# A nanobody interface with barrier-to-autointegration factor 1

The starting design is a 120-residue nanobody that sits against barrier-to-autointegration factor 1, a DNA-binding protein, using its CDR2 and CDR3 loops and part of its framework.

Target sequence: MSGMSEKFKNFVAESMGDKDATELPGIGSMLAERLTEAGFEKAYHVLGQFLVFGKDEDLFVMWLTESFQASFGQALDCYDCLYRWCDLFL

Starting nanobody: EVQLVESGGGLVQPGGSLTLSCAASGSSVSSYNMAWYRQAPGKKRELVAEITRGGRIYYMDSVKGRFTISRDNAKNSVYLQMNSLRAEDTAVYYCAADDPYSPDGDLDHWGQGTLVTVSS

This is the structural model for those sequences.
Amino acid sequence: MSGMSEKFKNFVAESMGDKDATELPGIGSMLAERLTEAGFEKAYHVLGQFLVFGKDEDLFVMWLTESFQASFGQALDCYDCLYRWCDLFL
Amino acid sequence: EVQLVESGGGLVQPGGSLTLSCAASGSSVSSYNMAWYRQAPGKKRELVAEITRGGRIYYMDSVKGRFTISRDNAKNSVYLQMNSLRAEDTAVYYCAADDPYSPDGDLDHWGQGTLVTVSS
């Protein structure tokens, strides 16, 4: 975690608003398509599920990897961003 | 920039073992999260195991205790040791490399795959 991606920095710099899920670190166009098919088109939909899991890393990571074919690294990047965003804005 | 070539697939009886290898060139495997995926005919590609750049390891539930992922930076290679193989493990296995700092966040680097067939 020594360096944050540009995507990470941009996401935590402001309120989430109506941003698409693709704006979350670790979520590219292909993963976002799979998420959209299940109803998770917006970043706030993914945040919702993150919060339902109580911010539990294992549950959130397992959900992305097993339900949406995310890599472990992708799921971790998304988790870290949402955790930081919540720390800054909630 | 990184090219990946899998090897080690083959036909094996249930309960048997195989070691898959993924040889990298063009870049060091130490720069990437390295993963094994598999895909059986008519099924979705699924993540089997991954080792992050920082050394964290993931396994899908059905392979825990049977499969071991490892990385050898000196040989620029990643391995999947598969023990206690079952018919359900039959698939084409793919090596993948993920740059955790890529702005896109998509997995861009895949090998051609190696077939593992488990049948009596």

All structures here, and all gains, losses and ties, are computed rather than measured. Numbering runs sequentially along each chain, without an antibody scheme. Residues belong to the nanobody unless marked as the target's.

In CDR2, E50, T52, R56 and Y58 gather around target F72. R56 also forms a salt bridge with target E57, and Y58 hydrogen-bonds to target T65. From the framework, L47 rests against target T65 and S71. In CDR3, Y101 reaches target G3, the G105 backbone bonds to target Q74, and D106 meets target G28 and S29.

Each variant is made from, and compared with, the best design so far, called the parent.

## CDR2, CDR1 and the edge of CDR3

Q: What do R56K in CDR2 and Y101T in CDR3 do?

A: Computed binding stays about level, and the parent is kept. Lysine preserves the salt bridge to target E57 and the packing against target F72, but loses target L76. Threonine gives up tyrosine's hydrogen bond and packing with target G3. The lost contacts therefore seem dispensable.

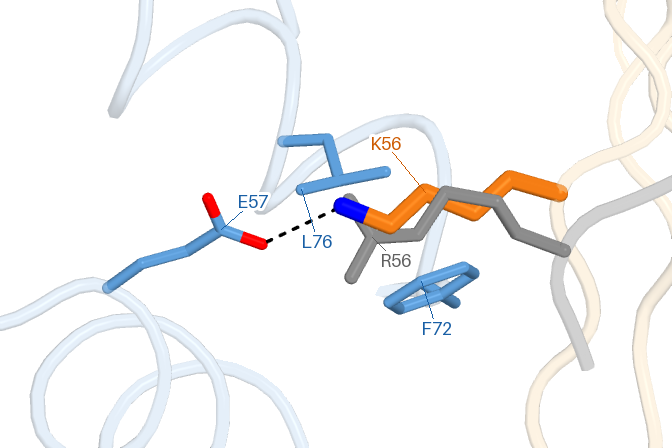
R56K, with the old side chain in gray, the new one in orange and target E57, F72 and L76 in blue. The close-ups each come from a single predicted structure, whose polar contacts are dashed; a bond that most other predictions lack is treated as absent in the text.

Q: How does CDR2 respond to R56V with I57Y?

A: The variant comes out behind in the prediction. Valine has neither the charge nor the reach to pair with target E57, and tyrosine adds bulk where I57 only grazes target F72. The variant cannot be placed reliably on the target, so a lost salt bridge is only a plausible explanation.

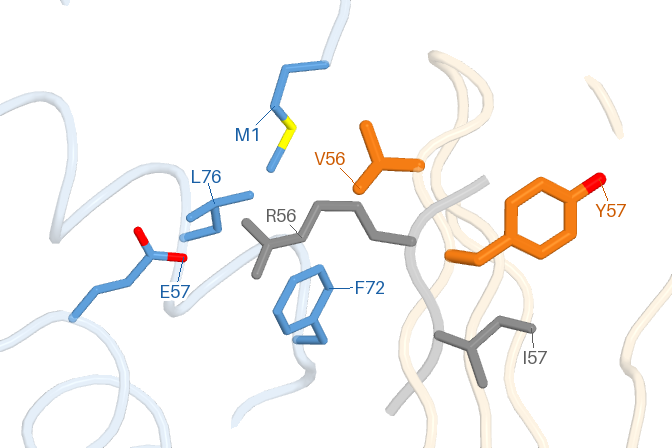
R56V and I57Y beside target E57, F72 and L76.

Q: What about N33Y in CDR1 with Y101Q?

A: This pair is expected to hurt. N33 lies just within reach of target G73, where a large ring may not fit. Since the bond from Y101 to target G3 appears dispensable, N33Y is the likelier cause, though no dependable structure confirms it.

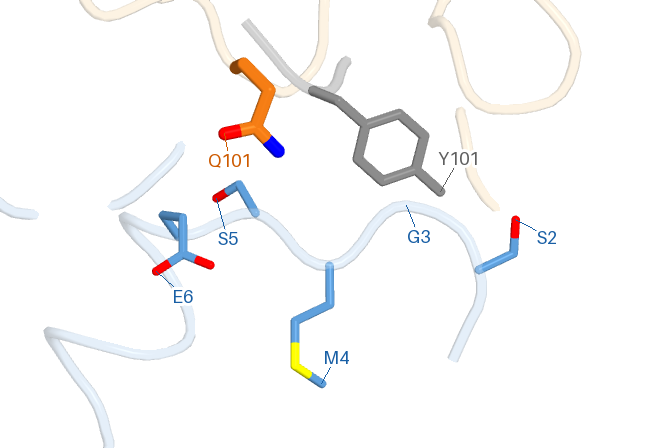
Y101Q near target residues S2 through E6.

Q: What happens with Y58K and Y101W?

A: Computed binding goes down. Lysine removes the ring lying against target F72 and the hydroxyl bonded to target T65, while tryptophan enlarges the residue beside target G3. The new contacts are uncertain, but a flexible, charged chain is probably a poor substitute for Y58.

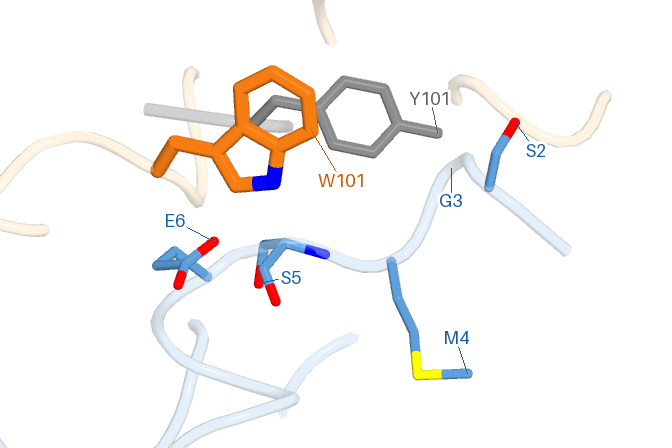
Y101W alongside target residues S2 through E6.

## CDR3 and the patch around target F72

Q: How do D104Y and L107T, both in CDR3, fare?

A: They come out behind in the prediction. In the parent, D104 only brushes target K7, I27 and G28, and L107 does the same at target S71 and Q74. These faint contacts do not explain the loss, and the variant has no clear placement.

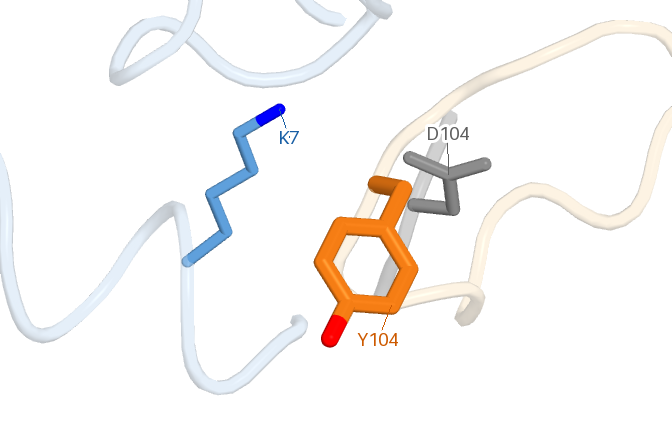
D104Y next to target K7.

Q: What follows from Y58V with D106I?

A: Predicted binding falls, and the model settles on no firm arrangement. Valine cannot reproduce the hydrogen bond to target T65, nor isoleucine those to target S29. Swapping in a hydrocarbon side chain at either site could account for the drop.

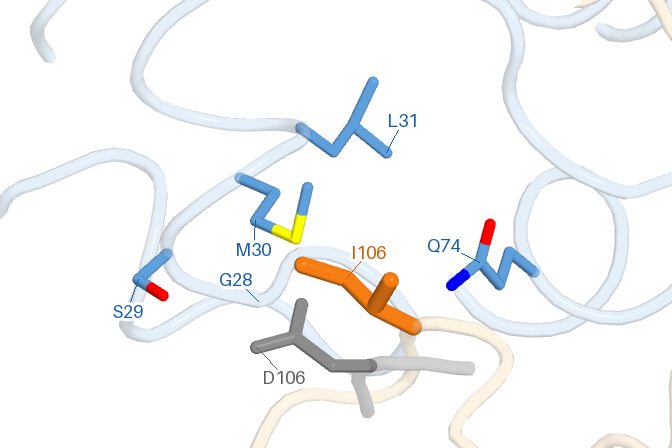
D106I laid onto the parent's pose, near target G28, S29 and M30.

Q: What is the effect of D98S and L107Q in CDR3?

A: They are expected to hurt. Both original residues lightly touch target S71 and Q74. Serine and glutamine could in principle bond to those polar neighbours, but no trustworthy structure emerges, and the cause stays open.

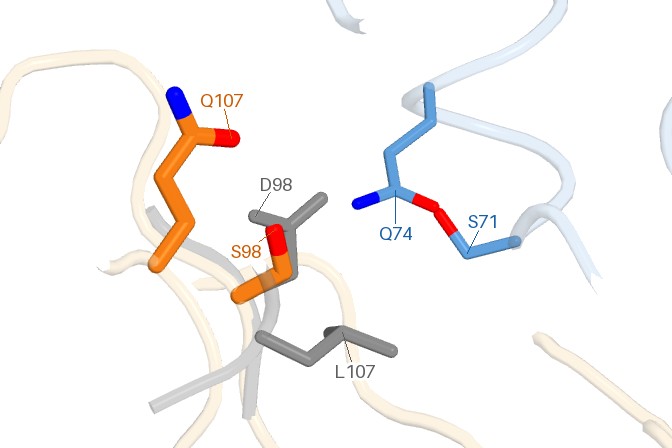
L107Q and D98S overlaid on the parent's pose, with target S71 and Q74.

Q: And if R56L accompanies D106I?

A: Computed binding declines, so the starting design remains the parent. Leucine might still cover target F72, but it cannot pair with target E57, and isoleucine has no polar group for target S29. Lost polar contacts are a reasonable inference, although the variant's position is unresolved.

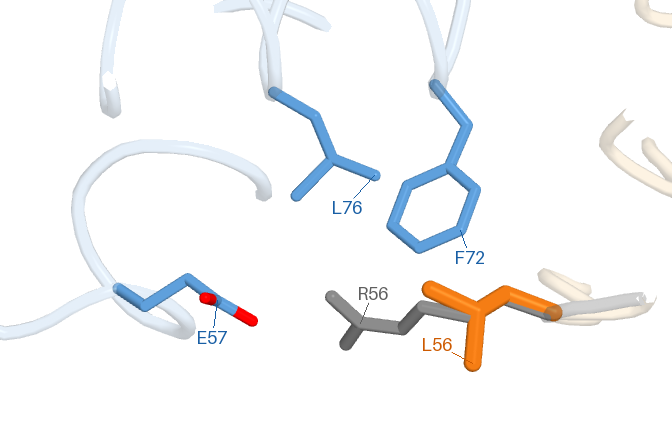
R56L placed on the parent's pose, beside target E57, F72 and L76.

Q: What do the adjacent CDR3 replacements D104S and G105D do?

A: The variant comes out ahead in the prediction and becomes the parent. D105 keeps the backbone bond to target Q74, adds a salt bridge to target K7, and lies against target G26 while bonding to its backbone. These gains apparently outweigh the nearby negative charge of target D77. S104 only skims target G28, and elsewhere Y58 gains packing against target T65. The contacts point to G105D, but the two replacements are not tested separately.

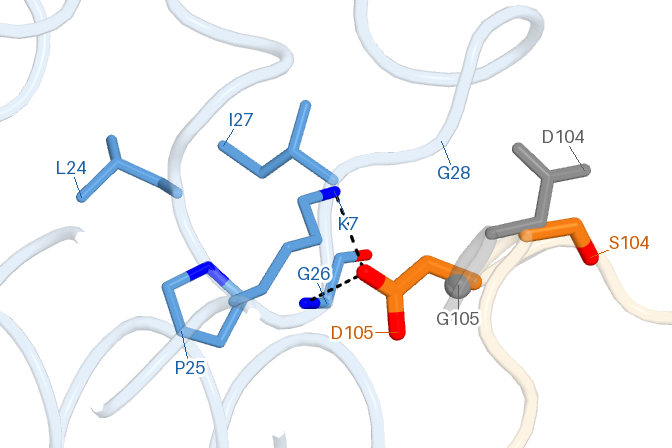
G105D and D104S with target K7 and the target loop from L24 to G28.

## CDR3 between target S29 and S71

Q: How does Y101T fare alongside D106P?

A: Computed binding drops sharply. Y101 hardly reaches target M1 in this parent, and Y101T is tolerated in an earlier pairing, so suspicion falls on proline. It cannot make aspartate's hydrogen bonds to target S29 and may distort the loop, though the bound shape is uncertain.

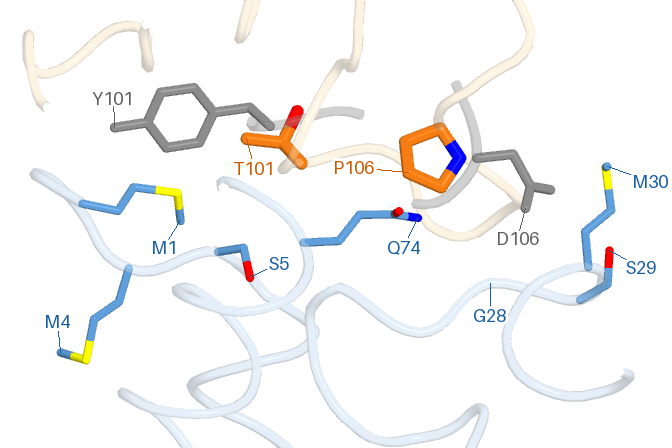
D106P and Y101T among target M1, G28, S29 and M30.

Q: What about Y58V with P103V in CDR3?

A: This variant falls far behind in the prediction and has no reliable placement. Valine is probably too short to replace Y58 against target T65 and F72. P103 makes no lasting target contact, but removing its ring could still alter the loop's shape.

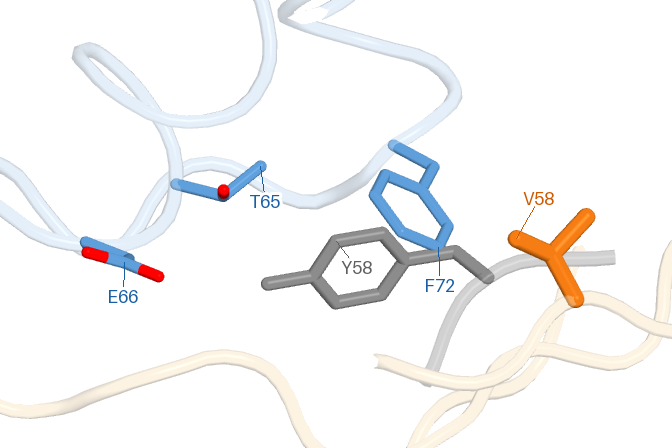
Y58V facing target T65, E66 and F72.

Q: What comes of P100L and D106R in CDR3?

A: They are expected to hurt badly. Arginine puts a long, positive chain where a short aspartate fits against target G28 and S29. P100 scarcely meets target D77 but may brace the loop. Without a settled structure, either explanation remains possible.

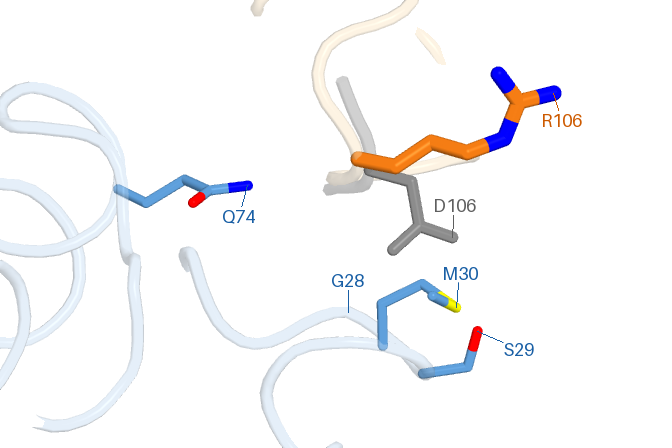
D106R superimposed on the parent's pose, near target G28, S29, M30 and Q74.

Q: How do D98Q and L107I compare with the parent?

A: Computed binding goes up, and both are carried forward. D98 only brushes target S71, G73 and Q74, whereas the longer, neutral glutamine hydrogen-bonds to target S71. I107 stays in light contact with target S71 and Q74, as leucine does. The new bond is a plausible source of the pair's gain.

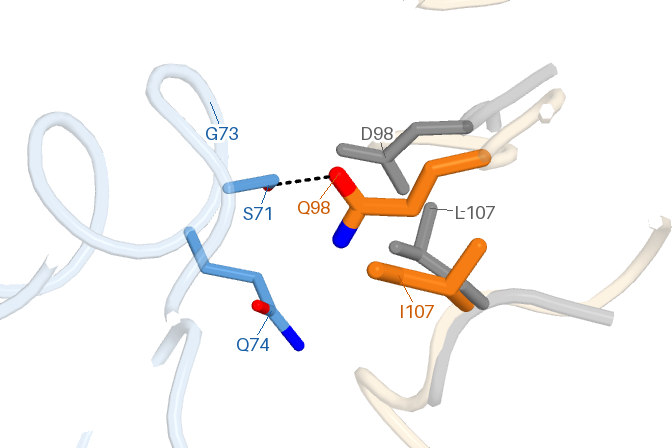
D98Q and L107I beside target S71, G73 and Q74.

Q: What happens when P103V is paired with D106A?

A: Predicted binding falls steeply, leaving the docking uncertain. Alanine lacks the group with which D106 bonds to target S29 and the backbone of target S29 and M30. Small size alone seems insufficient here, although P103V, away from the contacts, may contribute.

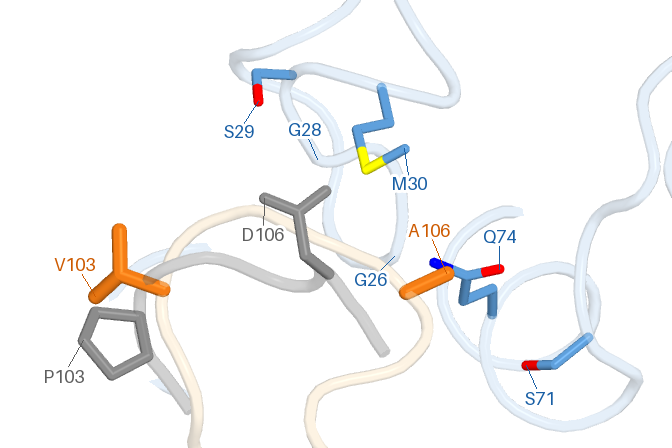
D106A and P103V laid onto the parent's pose, with target G28, S29 and M30.

## Polar contacts across both loops

Q: What do Y58I and D105S do together?

A: The variant comes out far behind in the prediction. Isoleucine is hydrophobic but offers no flat ring for target F72 or hydroxyl for target T65. Serine is polar but cannot form the salt bridge to target K7. Either loss could matter, and the new contacts cannot be established.

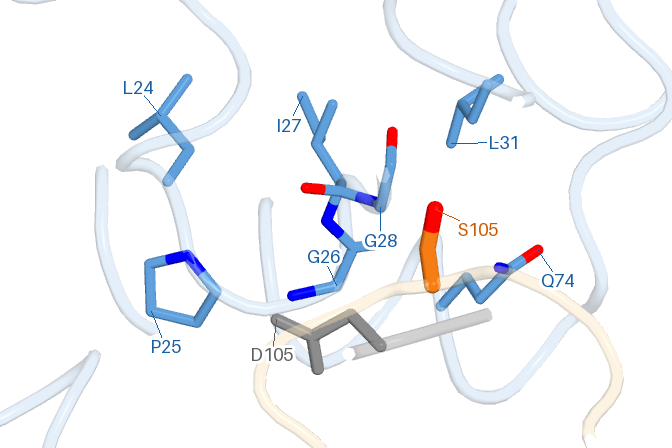
D105S overlaid on the parent's pose, by target G26, G28 and Q74.

Q: How does E50V in CDR2 fare with D106F?

A: Computed binding goes down a long way, with no convincing fit to the target. E50 normally lies against target S71 and F72 and bonds to the backbone of target F72 and G73, much as D106 does at target S29 and M30. Nonpolar replacements probably leave those backbone groups without partners.

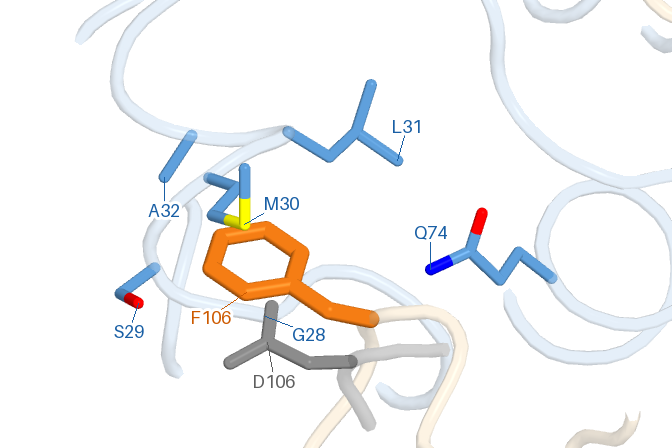
D106F placed on the parent's pose, near target residues G28 through A32.

Q: What is the result of Q98D with D105Y?

A: The pair is expected to hurt greatly. Q98D restores the residue that earlier makes no hydrogen bond to target S71. Tyrosine removes the charge facing target K7 and may crowd target G26, though the modelled arrangement is too doubtful to confirm this.

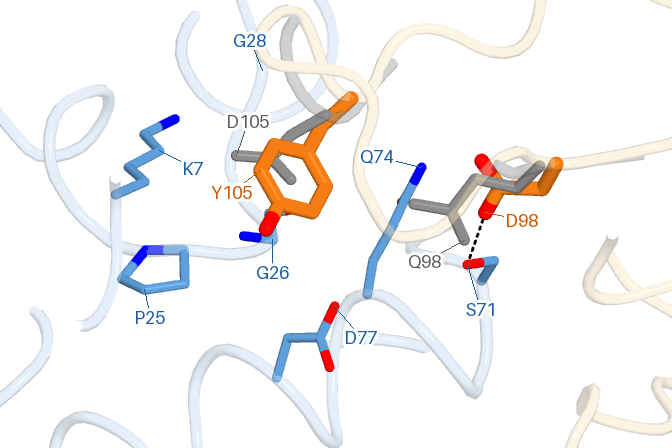
D105Y and Q98D among target K7, G26, S71 and Q74.

Q: What about Y58G with D106R?

A: Predicted binding is much weaker, and the parent stays. Glycine leaves no side chain to meet target T65 and F72, while arginine probably fits poorly beside target S29. Both loops lose a contact residue, and the nanobody finds no definite position.

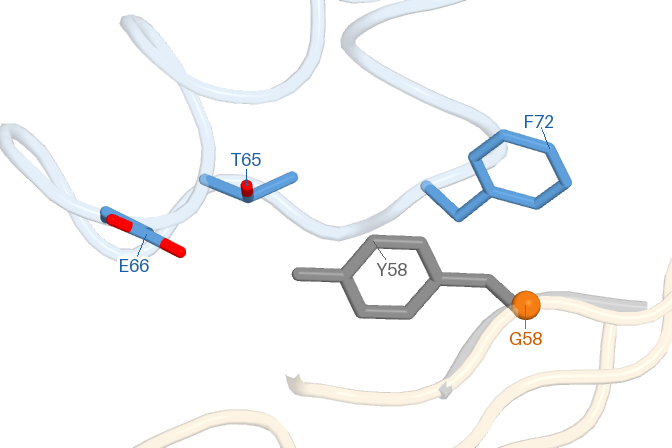
Y58G superimposed on the parent's pose, with target T65, E66 and F72.

Q: What do T52I in CDR2 and D106N do?

A: Computed binding rises greatly, and this variant becomes the parent. Isoleucine lies against target F72 as threonine does, but offers the ring a more hydrophobic surface. Asparagine, close to aspartate in shape, keeps the packing against target G28 and the hydrogen bonds to target S29 and M30, and adds packing against target M30. Position 106 thus seems to need a compact polar group rather than a negative charge. How the gain divides between the replacements is unknown.

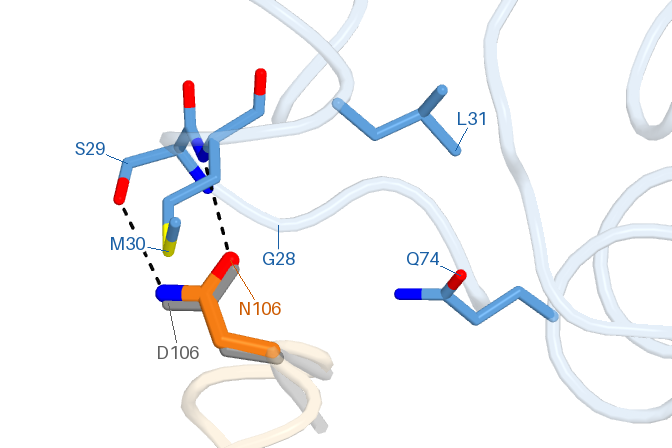
D106N beside target G28, S29, M30, L31 and Q74.

## The whole interface

The best design carries T52I, D98Q, D104S, G105D, D106N and L107I. It comes out far ahead of the start in the prediction, and its interface is modelled with confidence.

Final nanobody: EVQLVESGGGLVQPGGSLTLSCAASGSSVSSYNMAWYRQAPGKKRELVAEIIRGGRIYYMDSVKGRFTISRDNAKNSVYLQMNSLRAEDTAVYYCAAQDPYSPSDNIDHWGQGTLVTVSS

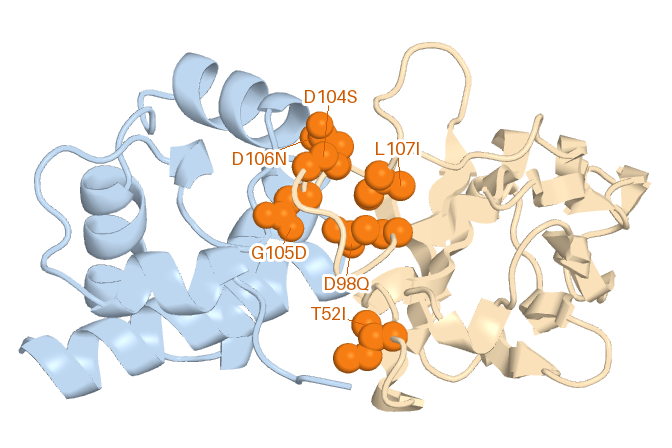
The final complex, with the target in pale blue, the nanobody in pale orange and side chains that differ from the start as orange spheres.

The predictions favor a binder that surrounds target F72 with L47, E50, I52, R56 and Y58, combining hydrophobic packing with polar contacts. That means glutamate at 50 for the backbone of target F72 and G73, a long positive residue at 56 for target E57, and tyrosine at 58 for target V61, T65 and F72. Nearby, framework Y37 and a glutamine at 98 hydrogen-bond to target S71, and a hydrophobic residue at 107 rests against target Q74.

At the other patch, they favor aspartate at 105 for target K7 and G26, and a short hydrogen-bonding side chain at 106, asparagine in the best design, for target S29 and M30. Position 101 appears less important. Like charges persist between D61 and target E66 and between D105 and target D77, at unknown cost.

The predictions argue against losing tyrosine at 58, removing the charge at 50, 56 or 105, and putting nonpolar residues or arginine at 106. Because every variant changes two positions, each of these preferences is an inference from paired replacements.